# Designing a nanobody against an FtsK gamma domain-containing protein

Target, an FtsK gamma domain-containing protein from Actinomycetes: MPDLITDDPDLNLAIRLVAEAQLGSPSFLARRMKIPFAAGVHFLDEMERRGIVGPADGSRARDVYVQVCAQCGRVGRRGFKTYPPGDFGGPALTVCASNTACRKRWPKRPDDEAGS

Starting nanobody, numbered sequentially along the chain: QVQLQESGGGLVQAGGSLRLSCAASGNTFSISIMGWYRQAPGKEREFVASIIRSGTTNYADSVKGRFTISRDNAKNTVYLQMNSLKPEDTAVYYCAVLLLPYSDGDRLYTYWGQGTQVTVSS

Predicted structure:
């Protein structure tokens, strides 16, 4: 399985942005990362080599094969659930399928003295 | 266990601006999404804007380019900057937060503010 965390922090940011938006678009990355369009294409080509997005398809956004948890930030191919928009609209919400596993990644409160 | 305090509504002329605030208190670690909805008289409540923990935003098409949602993590406060206001933006604006339960349940909880009136005169 290709690694979803790389040595390139800019590629890691691009992966997270694409996964959050579910939008494999060079113009989207260019706007969000404030980079040239060609650099956005380069990131998507690299994501394709890693199995994160699909191939270029004319001007259409590429398929995205990974998701990110809106709660804990985990990026992965599996282990997610999606809640549809609520009764009054809004975006769908994707989170880890396991709340127990997700909670291990949540921010912690500062320790108090008792720890009890 | 989240409480919401809204402010910033009022009367403004078309073309004007307002900034809504919503402060969340209580156990905010479980908040997945914060957002704004609105309800005009005789209409159903509708989505306006949302922001997730990482800062990614979503907007209703009717407000895109005019409204900006932002979040101050130090104050646990979400803001809605409303520019180029139109009479059709007149509504009660509700802050909403969506929480994952701490325990192993699949149920989401939505907490709503009491609403703040925004009136845009022509």
């Amino acid at each position: 399985m290709p690694d979803l965390i790389t040595d390139d922090p800019d590629l890691n940011l691009a992966i997270r942005l694409v996964a959050e938006a579910q939008l494999g678009s060079p113009s989207f990355l260019a706007r969000r990362m404030k980079i040239p369009f060609a650099a956005g294409v380069h990131f998507l080509d690299e994501m394709e080599r890693r199995g994160i997005v699909g191939p270029a398809d004319g001007s259409r956004a590429r398929d995205v094969y990974v998701q990110v948890c809106a709660q804990c930030g985990r990026v992965g191919r599996r282990g997610f659930k999606t809640y549809p928009p609520g009764d009054f609209g809004g975006p769908a919400l994707t989170v880890c399928a396991s709340n127990t596993a997700c909670r291990k990644r949540w921010p912690k409160r500062p320790d108090d003295e008792a720890g009890s | 266990q989240v409480q919401l305090q809204e402010s910033g509504g009022g009367l403004v002329q078309a073309g004007g601006s307002l900034r809504l605030s919503c402060a969340a208190s209580g156990n905010t670690f479980s908040i997945s999404i914060m957002g704004w909805y609105r309800q005009a008289p005789g209409k159903e409540r509708e989505f306006v804007a949302s922001i997730i923990r990482s800062g990614t935003t979503n907007y209703a098409d009717s407000v895109k380019g005019r409204f900006t949602i932002s979040r101050d993590n130090a104050k646990n406060t979400v803001y809605l900057q409303m520019n180029s206001l139109k009479p059709e933006d007149t509504a009660v604006y509700y802050c909403a937060v969506l929480l994952l339960p701490y325990s192993d349940g699949d149920r989401l909880y939505t907490y709503w503010g009491q609403g703040t009136q925004v009136t845009v005169s022509s």

All structures and binding effects described here are computed estimates, and none has been tested in an experiment.

## The CDR3 tip and CDR1

What does Leu100Tyr/Asp104Asn/Asp106Pro do to the starting nanobody?

Prediction: It scores about the same, so the start remains the working design. The binder's Tyr100 keeps leucine's packing partners and adds hydrogen bonds to target Asn99 and the Cys96 backbone. However, the pose shifts, and both replaced aspartates lose their hydrogen bonds to the target. These changes may cancel out.

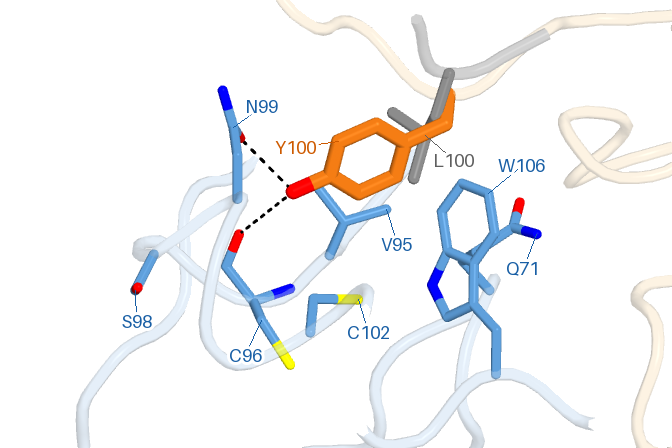
Leu100Tyr near target Cys96, Asn99 and Trp106, with the old side chain gray, the new one orange and target residues blue. Throughout, dashed lines are the polar contacts of just the one model drawn; some don't hold up in repeat predictions, and the text doesn't count them.

How does Asn27Asp/Tyr102Val fare?

Prediction: There is no clear change, and the variant is set aside. The binder's Asp27 forms a salt bridge with target Arg109. Its smaller Val102 keeps a backbone hydrogen bond to target Arg103 but gives up tyrosine's packing against Arg103 and Trp106.

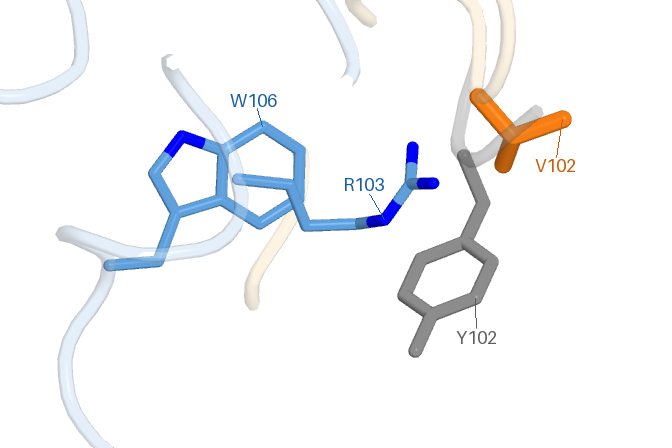
Tyr102Val beside target Arg103 and Trp106.

What about Tyr102Asp alone?

Prediction: It scores level with the working design, which stays. A salt bridge to target Arg103 replaces the backbone hydrogen bond and ring packing, suggesting that charge pairing is a roughly even trade here.

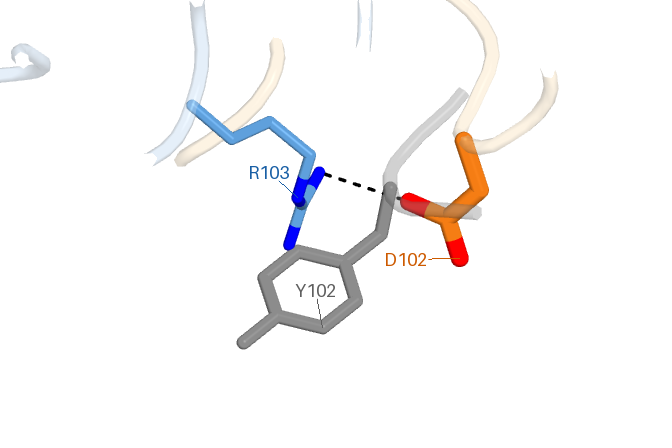
Tyr102Asp beside target Arg103, with the old binder laid onto the new pose.

What follows from Ser30Leu/Tyr102Asn?

Prediction: Predicted binding is weaker, and the pair is dropped. Both binder positions stop packing against target Trp106, although binder Arg53 now reaches it. The binder's Asp104 also loses its bond to target Thr100. Other replacements of Tyr102 are tolerated, which casts suspicion on Leu30, but neither substitution is tested alone.

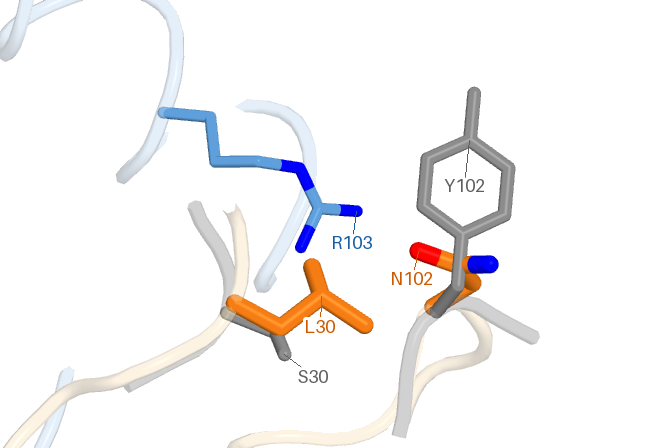
Ser30Leu/Tyr102Asn with target Arg103, the old binder overlaid on the new pose.

How does Ile33Pro/Tyr102Pro compare?

Prediction: It scores above the start and becomes the working design. Where the binder's Ile33 only grazed target Pro91, Pro33 rests against target Gln71 and Leu93. Binder Pro102 gives up tyrosine's contacts, while Ile31 picks up target Trp106 and Pro107, and binder Arg53 bonds to the target's Gln71 backbone. Some contacts elsewhere disappear. Proline restricts the backbone and may favor useful loop shapes, though the credit belongs to the pair.

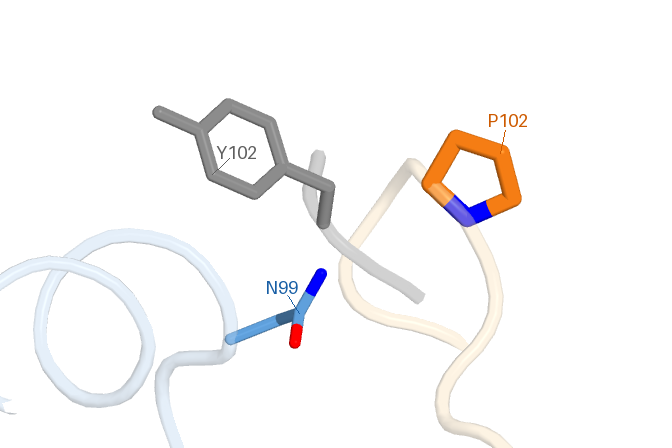
Tyr102Pro near target Asn99, with the old binder superimposed on the new pose.

## The CDR3 flank and CDR2

What happens with Ser30Leu/Thr56Met/Leu108Tyr?

Prediction: The result is a predicted loss, and the working design stands. The binder's Tyr108 spreads across target residues Tyr83 to Gly86, but its Met56 can only lean against target Glu20, where threonine made a hydrogen bond. The pose shifts, and binder Arg53 and Gly105 lose hydrogen bonds too. The wider packing apparently fails to compensate.

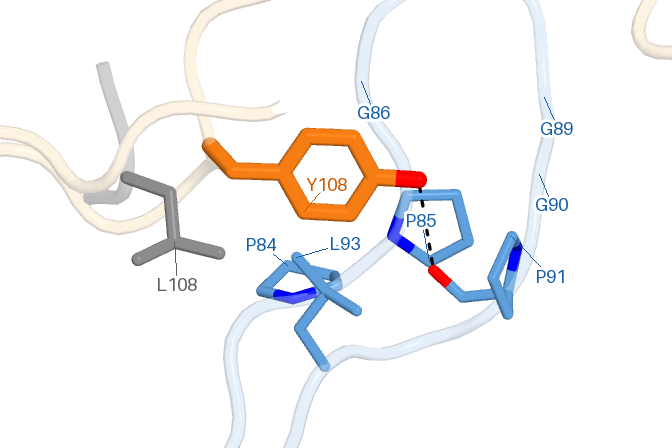
Leu108Tyr among target Pro84, Pro85, Gly86, Pro91 and Leu93.

What does Leu108Pro do by itself?

Prediction: Predicted binding is essentially unchanged, and the substitution is not kept. Proline holds on to target Tyr83 but lets go of Leu93. Elsewhere, CDR3 gains hydrogen bonds to target Ser98, Asn99 and Arg103 and loses one to Lys81.

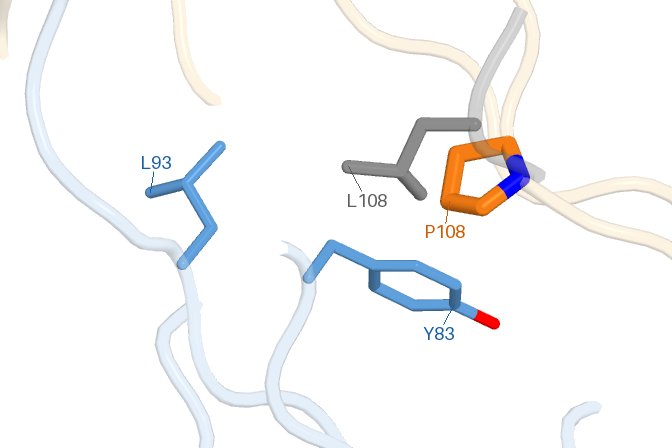
Leu108Pro beside target Tyr83 and Leu93.

Where does Thr56Gly/Leu98Val/Pro102Thr land?

Prediction: It scores below the working design and is discarded. Glycine removes the hydroxyl at binder position 56, and the hydrogen bond to target Glu20 goes with it. The binder's Val98 still meets target Leu93, and position 102 stays at the edge of contact. The missing bond or looser loops could be responsible, but the variant cannot separate them.

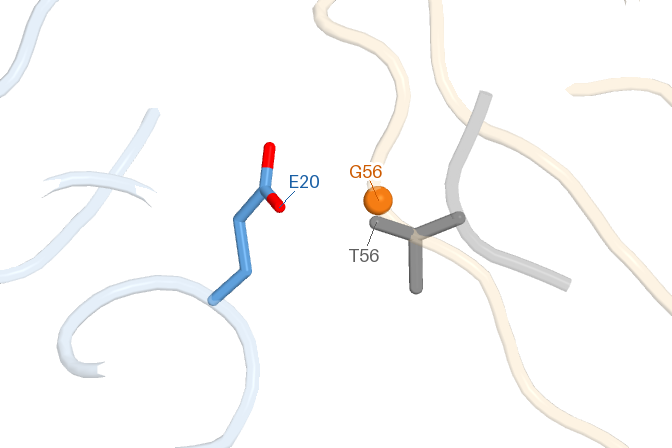
Thr56Gly beside target Glu20.

How does the design respond to Gly105Val/Arg107Trp?

Prediction: Neither a gain nor a loss emerges, so nothing carries forward. The binder's Val105 lacks glycine's backbone hydrogen bonds to target Lys81 and Tyr83, and its bulky Trp107 only brushes that tyrosine. Those two bonds appear dispensable in this setting.

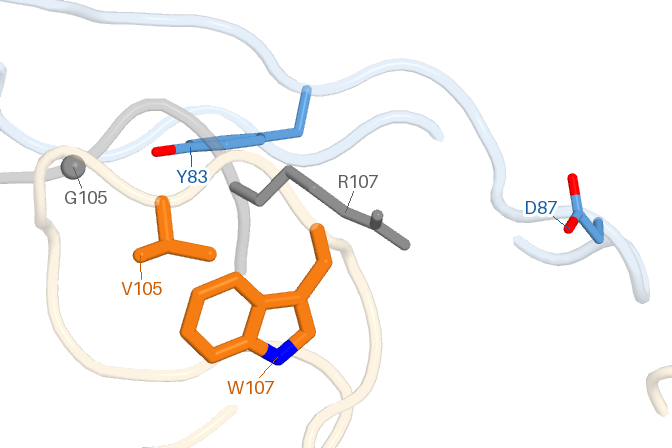
Gly105Val/Arg107Trp near target Tyr83 and Asp87.

What comes of Ser50Lys/Pro101Tyr/Leu108Val?

Prediction: A large predicted loss rules the variant out. Beforehand, binder Ser50 lies near target Pro91, binder Pro101 bonds through its backbone to target Asn99, and binder Leu108 sits against target Tyr83 and Leu93. The variant cannot be placed reliably on the target, so contacts cannot show which substitution does the damage.

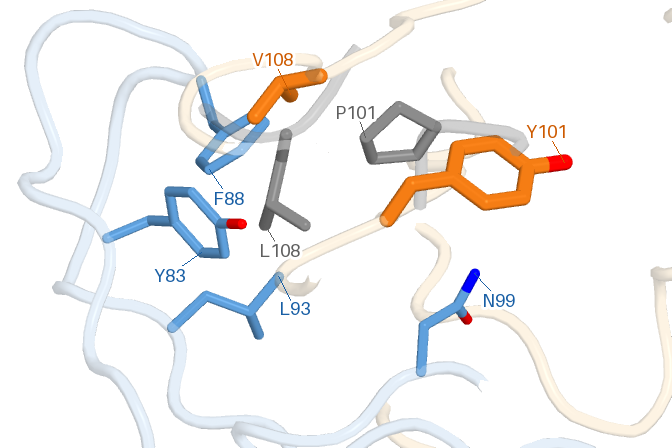
Pro101Tyr/Leu108Val with target Tyr83, Phe88, Leu93 and Asn99.

## CDR2 and the other loops

What is the effect of Ser54Phe?

Prediction: Predicted binding is stronger, making this the new working design. Serine offered a hydrogen bond to target Glu20. Phenylalanine lies against target Arg16, Glu20, Val68 and Gly73, while its backbone bonds to Glu20 and Arg32. The backbone of binder Arg53 also engages that glutamate. Arginine and glutamate have hydrocarbon stems beneath their charged tips, and together with valine these probably make a good seat for an aromatic ring.

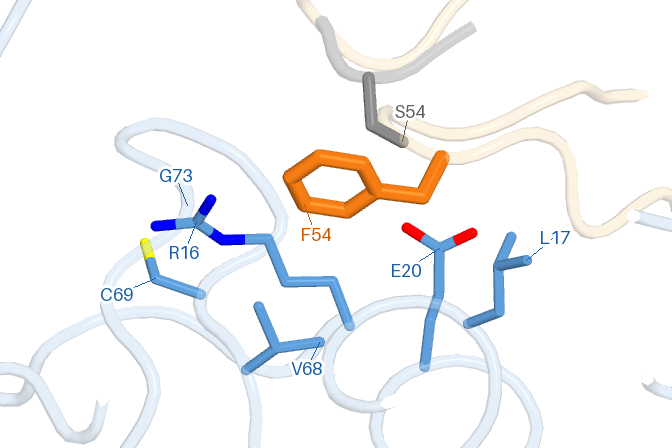
Ser54Phe among target Arg16, Glu20, Val68 and Gly73.

How does Ser32Trp/Gly105Glu/Asp106Gly score?

Prediction: It is about even with the working design and is not adopted. The binder's Trp32 adds packing against target Gln71 and Trp106. Meanwhile, binder positions 105 and 98 lose backbone hydrogen bonds to target Tyr83 and Gln71, respectively, which may offset the new surface.

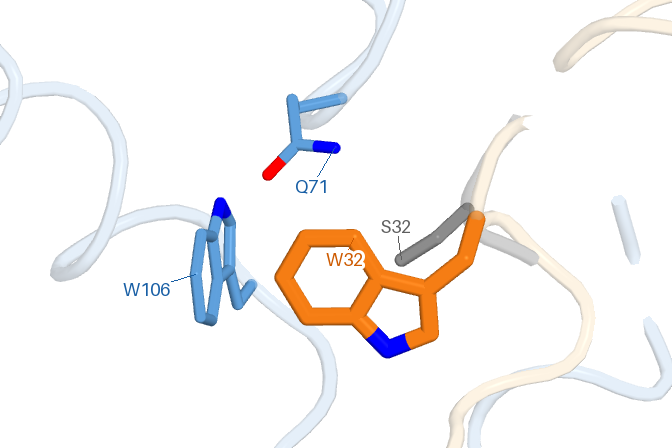
Ser32Trp beside target Gln71 and Trp106.

What does Pro33Phe/Thr56Ser bring?

Prediction: It scores far below the working design and is dropped. The binder's Phe33 meets target Pro91 instead of Leu93, and the pose moves. Binder Ser56 still has a hydroxyl, yet it loses threonine's hydrogen bonds to target Glu20, and binder Arg53 loses its backbone bond there too. The larger ring may push CDR2 out of register, though serine could also contribute.

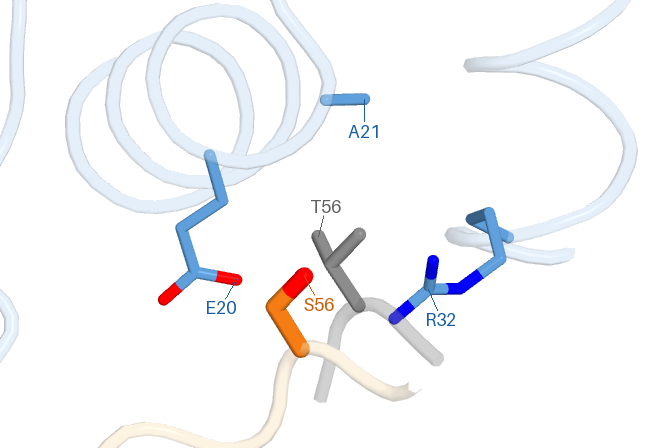
Thr56Ser near target Glu20, Ala21 and Arg32.

How does Leu108Pro behave now that the binder carries Phe54?

Prediction: Again there is no appreciable change, and leucine stays. Proline keeps target Tyr83 and releases Leu93, while binder Leu98 loses its backbone bond to target Gln71. The full reach of leucine at position 108 seems unnecessary.

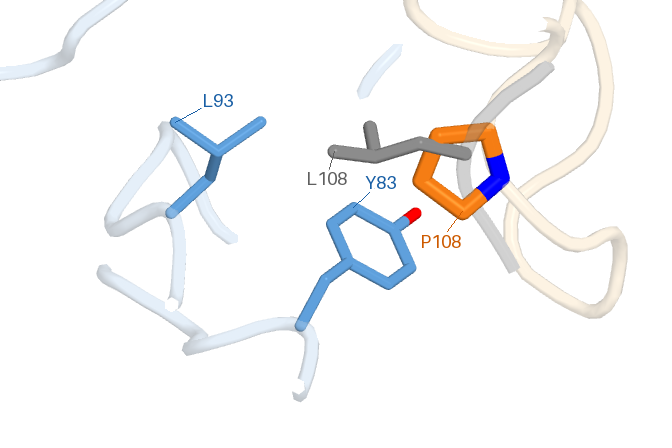
Leu108Pro with target Tyr83 and Leu93.

What about Ile52Lys/Leu108Phe?

Prediction: Predicted binding holds steady, and the working design is retained. The binder's Lys52 lies against target Glu20 without forming a salt bridge and loses isoleucine's contact with target Leu93. Binder Phe108 covers the same residues as leucine did. Placing opposite charges close together does not guarantee that they pair.

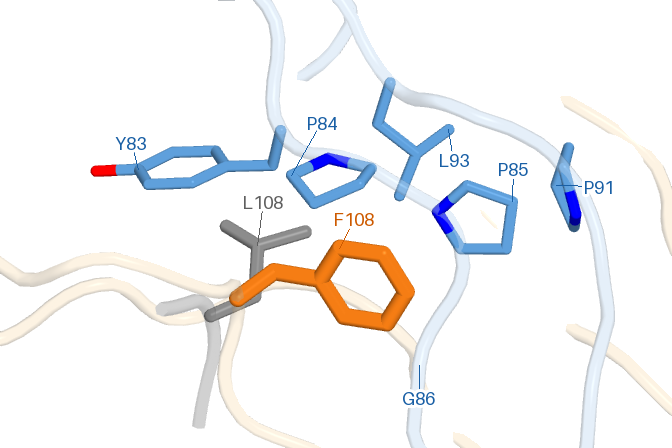
Leu108Phe near target Tyr83, Pro91 and Leu93.

What happens with Phe54Met?

Prediction: Predicted binding is much weaker, so phenylalanine stays. Methionine still reaches target Arg16 and Gly73, but loses the packing against Glu20 and Val68 and the backbone bonds to Glu20 and Arg32. Binder Ile52 also comes away from target Glu20 and Leu93. This single substitution suggests that hydrophobicity is not enough, and that the broad, rigid ring helps seat CDR2.

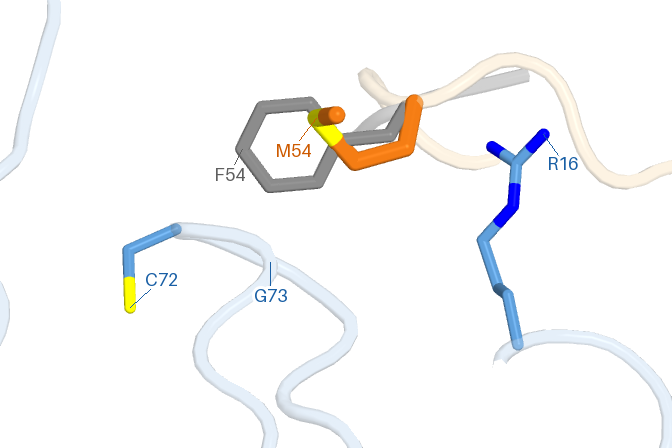
Phe54Met near target Arg16, Cys72 and Gly73, with the old binder laid onto the new pose.

## CDR1 and the CDR3 stem

How does Thr28Phe/Pro33Ile/Leu100Phe fare?

Prediction: The predicted loss is large, and none of the three is kept. The binder's Phe28 loses threonine's contact with target Trp106, while its Ile33 retains target Leu93. Binder Phe100 keeps target Gln71 and gains Tyr83, but leaves Val95, Cys102 and Trp106 and no longer bonds to Arg103. The pose shifts, perhaps because the rings fit poorly or because proline's restraint is gone.

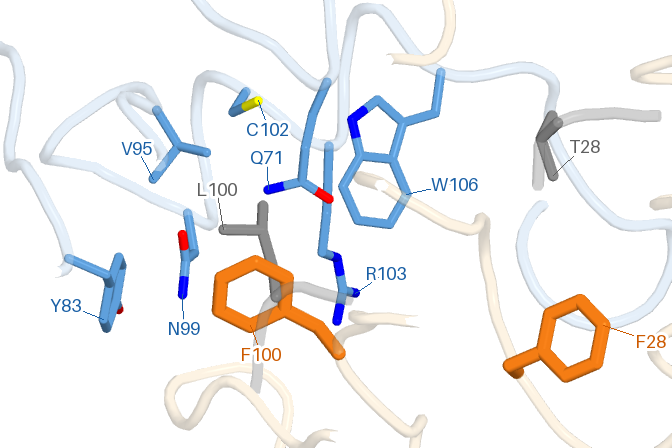
Thr28Phe/Leu100Phe with target Gln71, Tyr83, Val95 and Trp106.

What does Leu98Val/Leu108Pro/Tyr109Lys do?

Prediction: It gives a predicted gain and becomes the working design. The binder's Val98 keeps target Leu93, and a backbone bond to target Gln71 now comes from binder Leu100 instead of position 98. Binder Pro108 touches both target Tyr83 and Leu93, while position 109 has no lasting contact before or after. Binder Asn58 and Pro102 gain packing against target Pro91 and Arg103, respectively. Leu108Pro alone was neutral and Leu98Val was part of an earlier loss, so the combination may reshape CDR3, but the contacts do not clearly explain the gain.

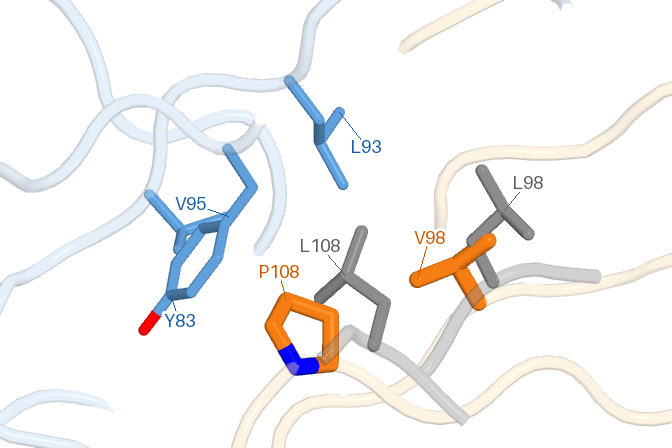
Leu98Val/Leu108Pro near target Tyr83, Leu93 and Val95.

## The whole interface

The best design overall carries Ile33Pro/Ser54Phe/Leu98Val/Tyr102Pro/Leu108Pro/Tyr109Lys. It scores far above the start, and its interface is modeled with confidence.

Final sequence: QVQLQESGGGLVQAGGSLRLSCAASGNTFSISPMGWYRQAPGKEREFVASIIRFGTTNYADSVKGRFTISRDNAKNTVYLQMNSLKPEDTAVYYCAVVLLPPSDGDRPKTYWGQGTQVTVSS

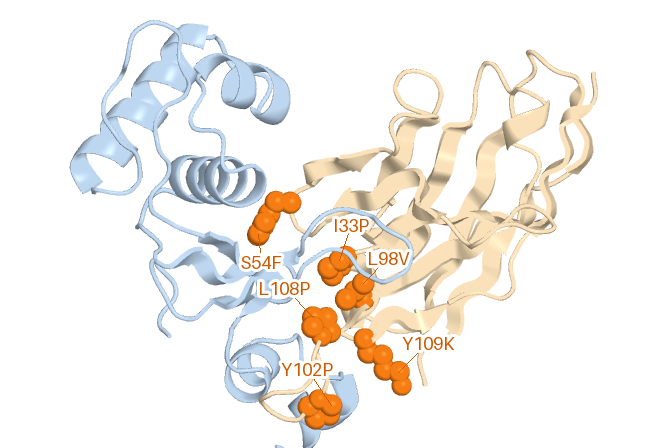
The final complex, with the target pale blue, the binder pale orange and side chains that differ from the start as orange spheres.

What does this target want from a binder?

The predictions most clearly favor an aromatic ring at binder position 54, set against target Arg16, Glu20, Val68 and Gly73. Phenylalanine scores above both serine and methionine there. Around it, the binder's backbone from Arg53 to Thr56 bonds to target Glu20, as does the threonine hydroxyl. Every variant replacing Thr56 scores lower, although each also carries other substitutions.

Near target Leu93 and Tyr83, the favored design uses the compact nonpolar residues Pro33, Val98 and Pro108, with position 108 tolerating leucine or phenylalanine as well. The binder's Leu100 sits against target Val95 and Cys102, and the proline-rich stretch after it hydrogen-bonds to target Ser98, Asn99 and Thr100 through its backbone and Asp104. Binder framework residues Tyr37, Arg45, Phe47 and Trp112 engage target Phe88 in both the starting and final designs, though no variant tests them.

The predictions argue against giving up the binder's Phe54 ring or its hydrogen bonds to target Glu20. More tentatively, since the evidence comes from combined substitutions, they disfavor replacing binder Pro33, placing leucine at position 30, or introducing Ser50Lys/Pro101Tyr/Leu108Val. Variants that add salt bridges to target Arg103 or Arg109, or larger rings in CDR1 and CDR3, bring no predicted gain.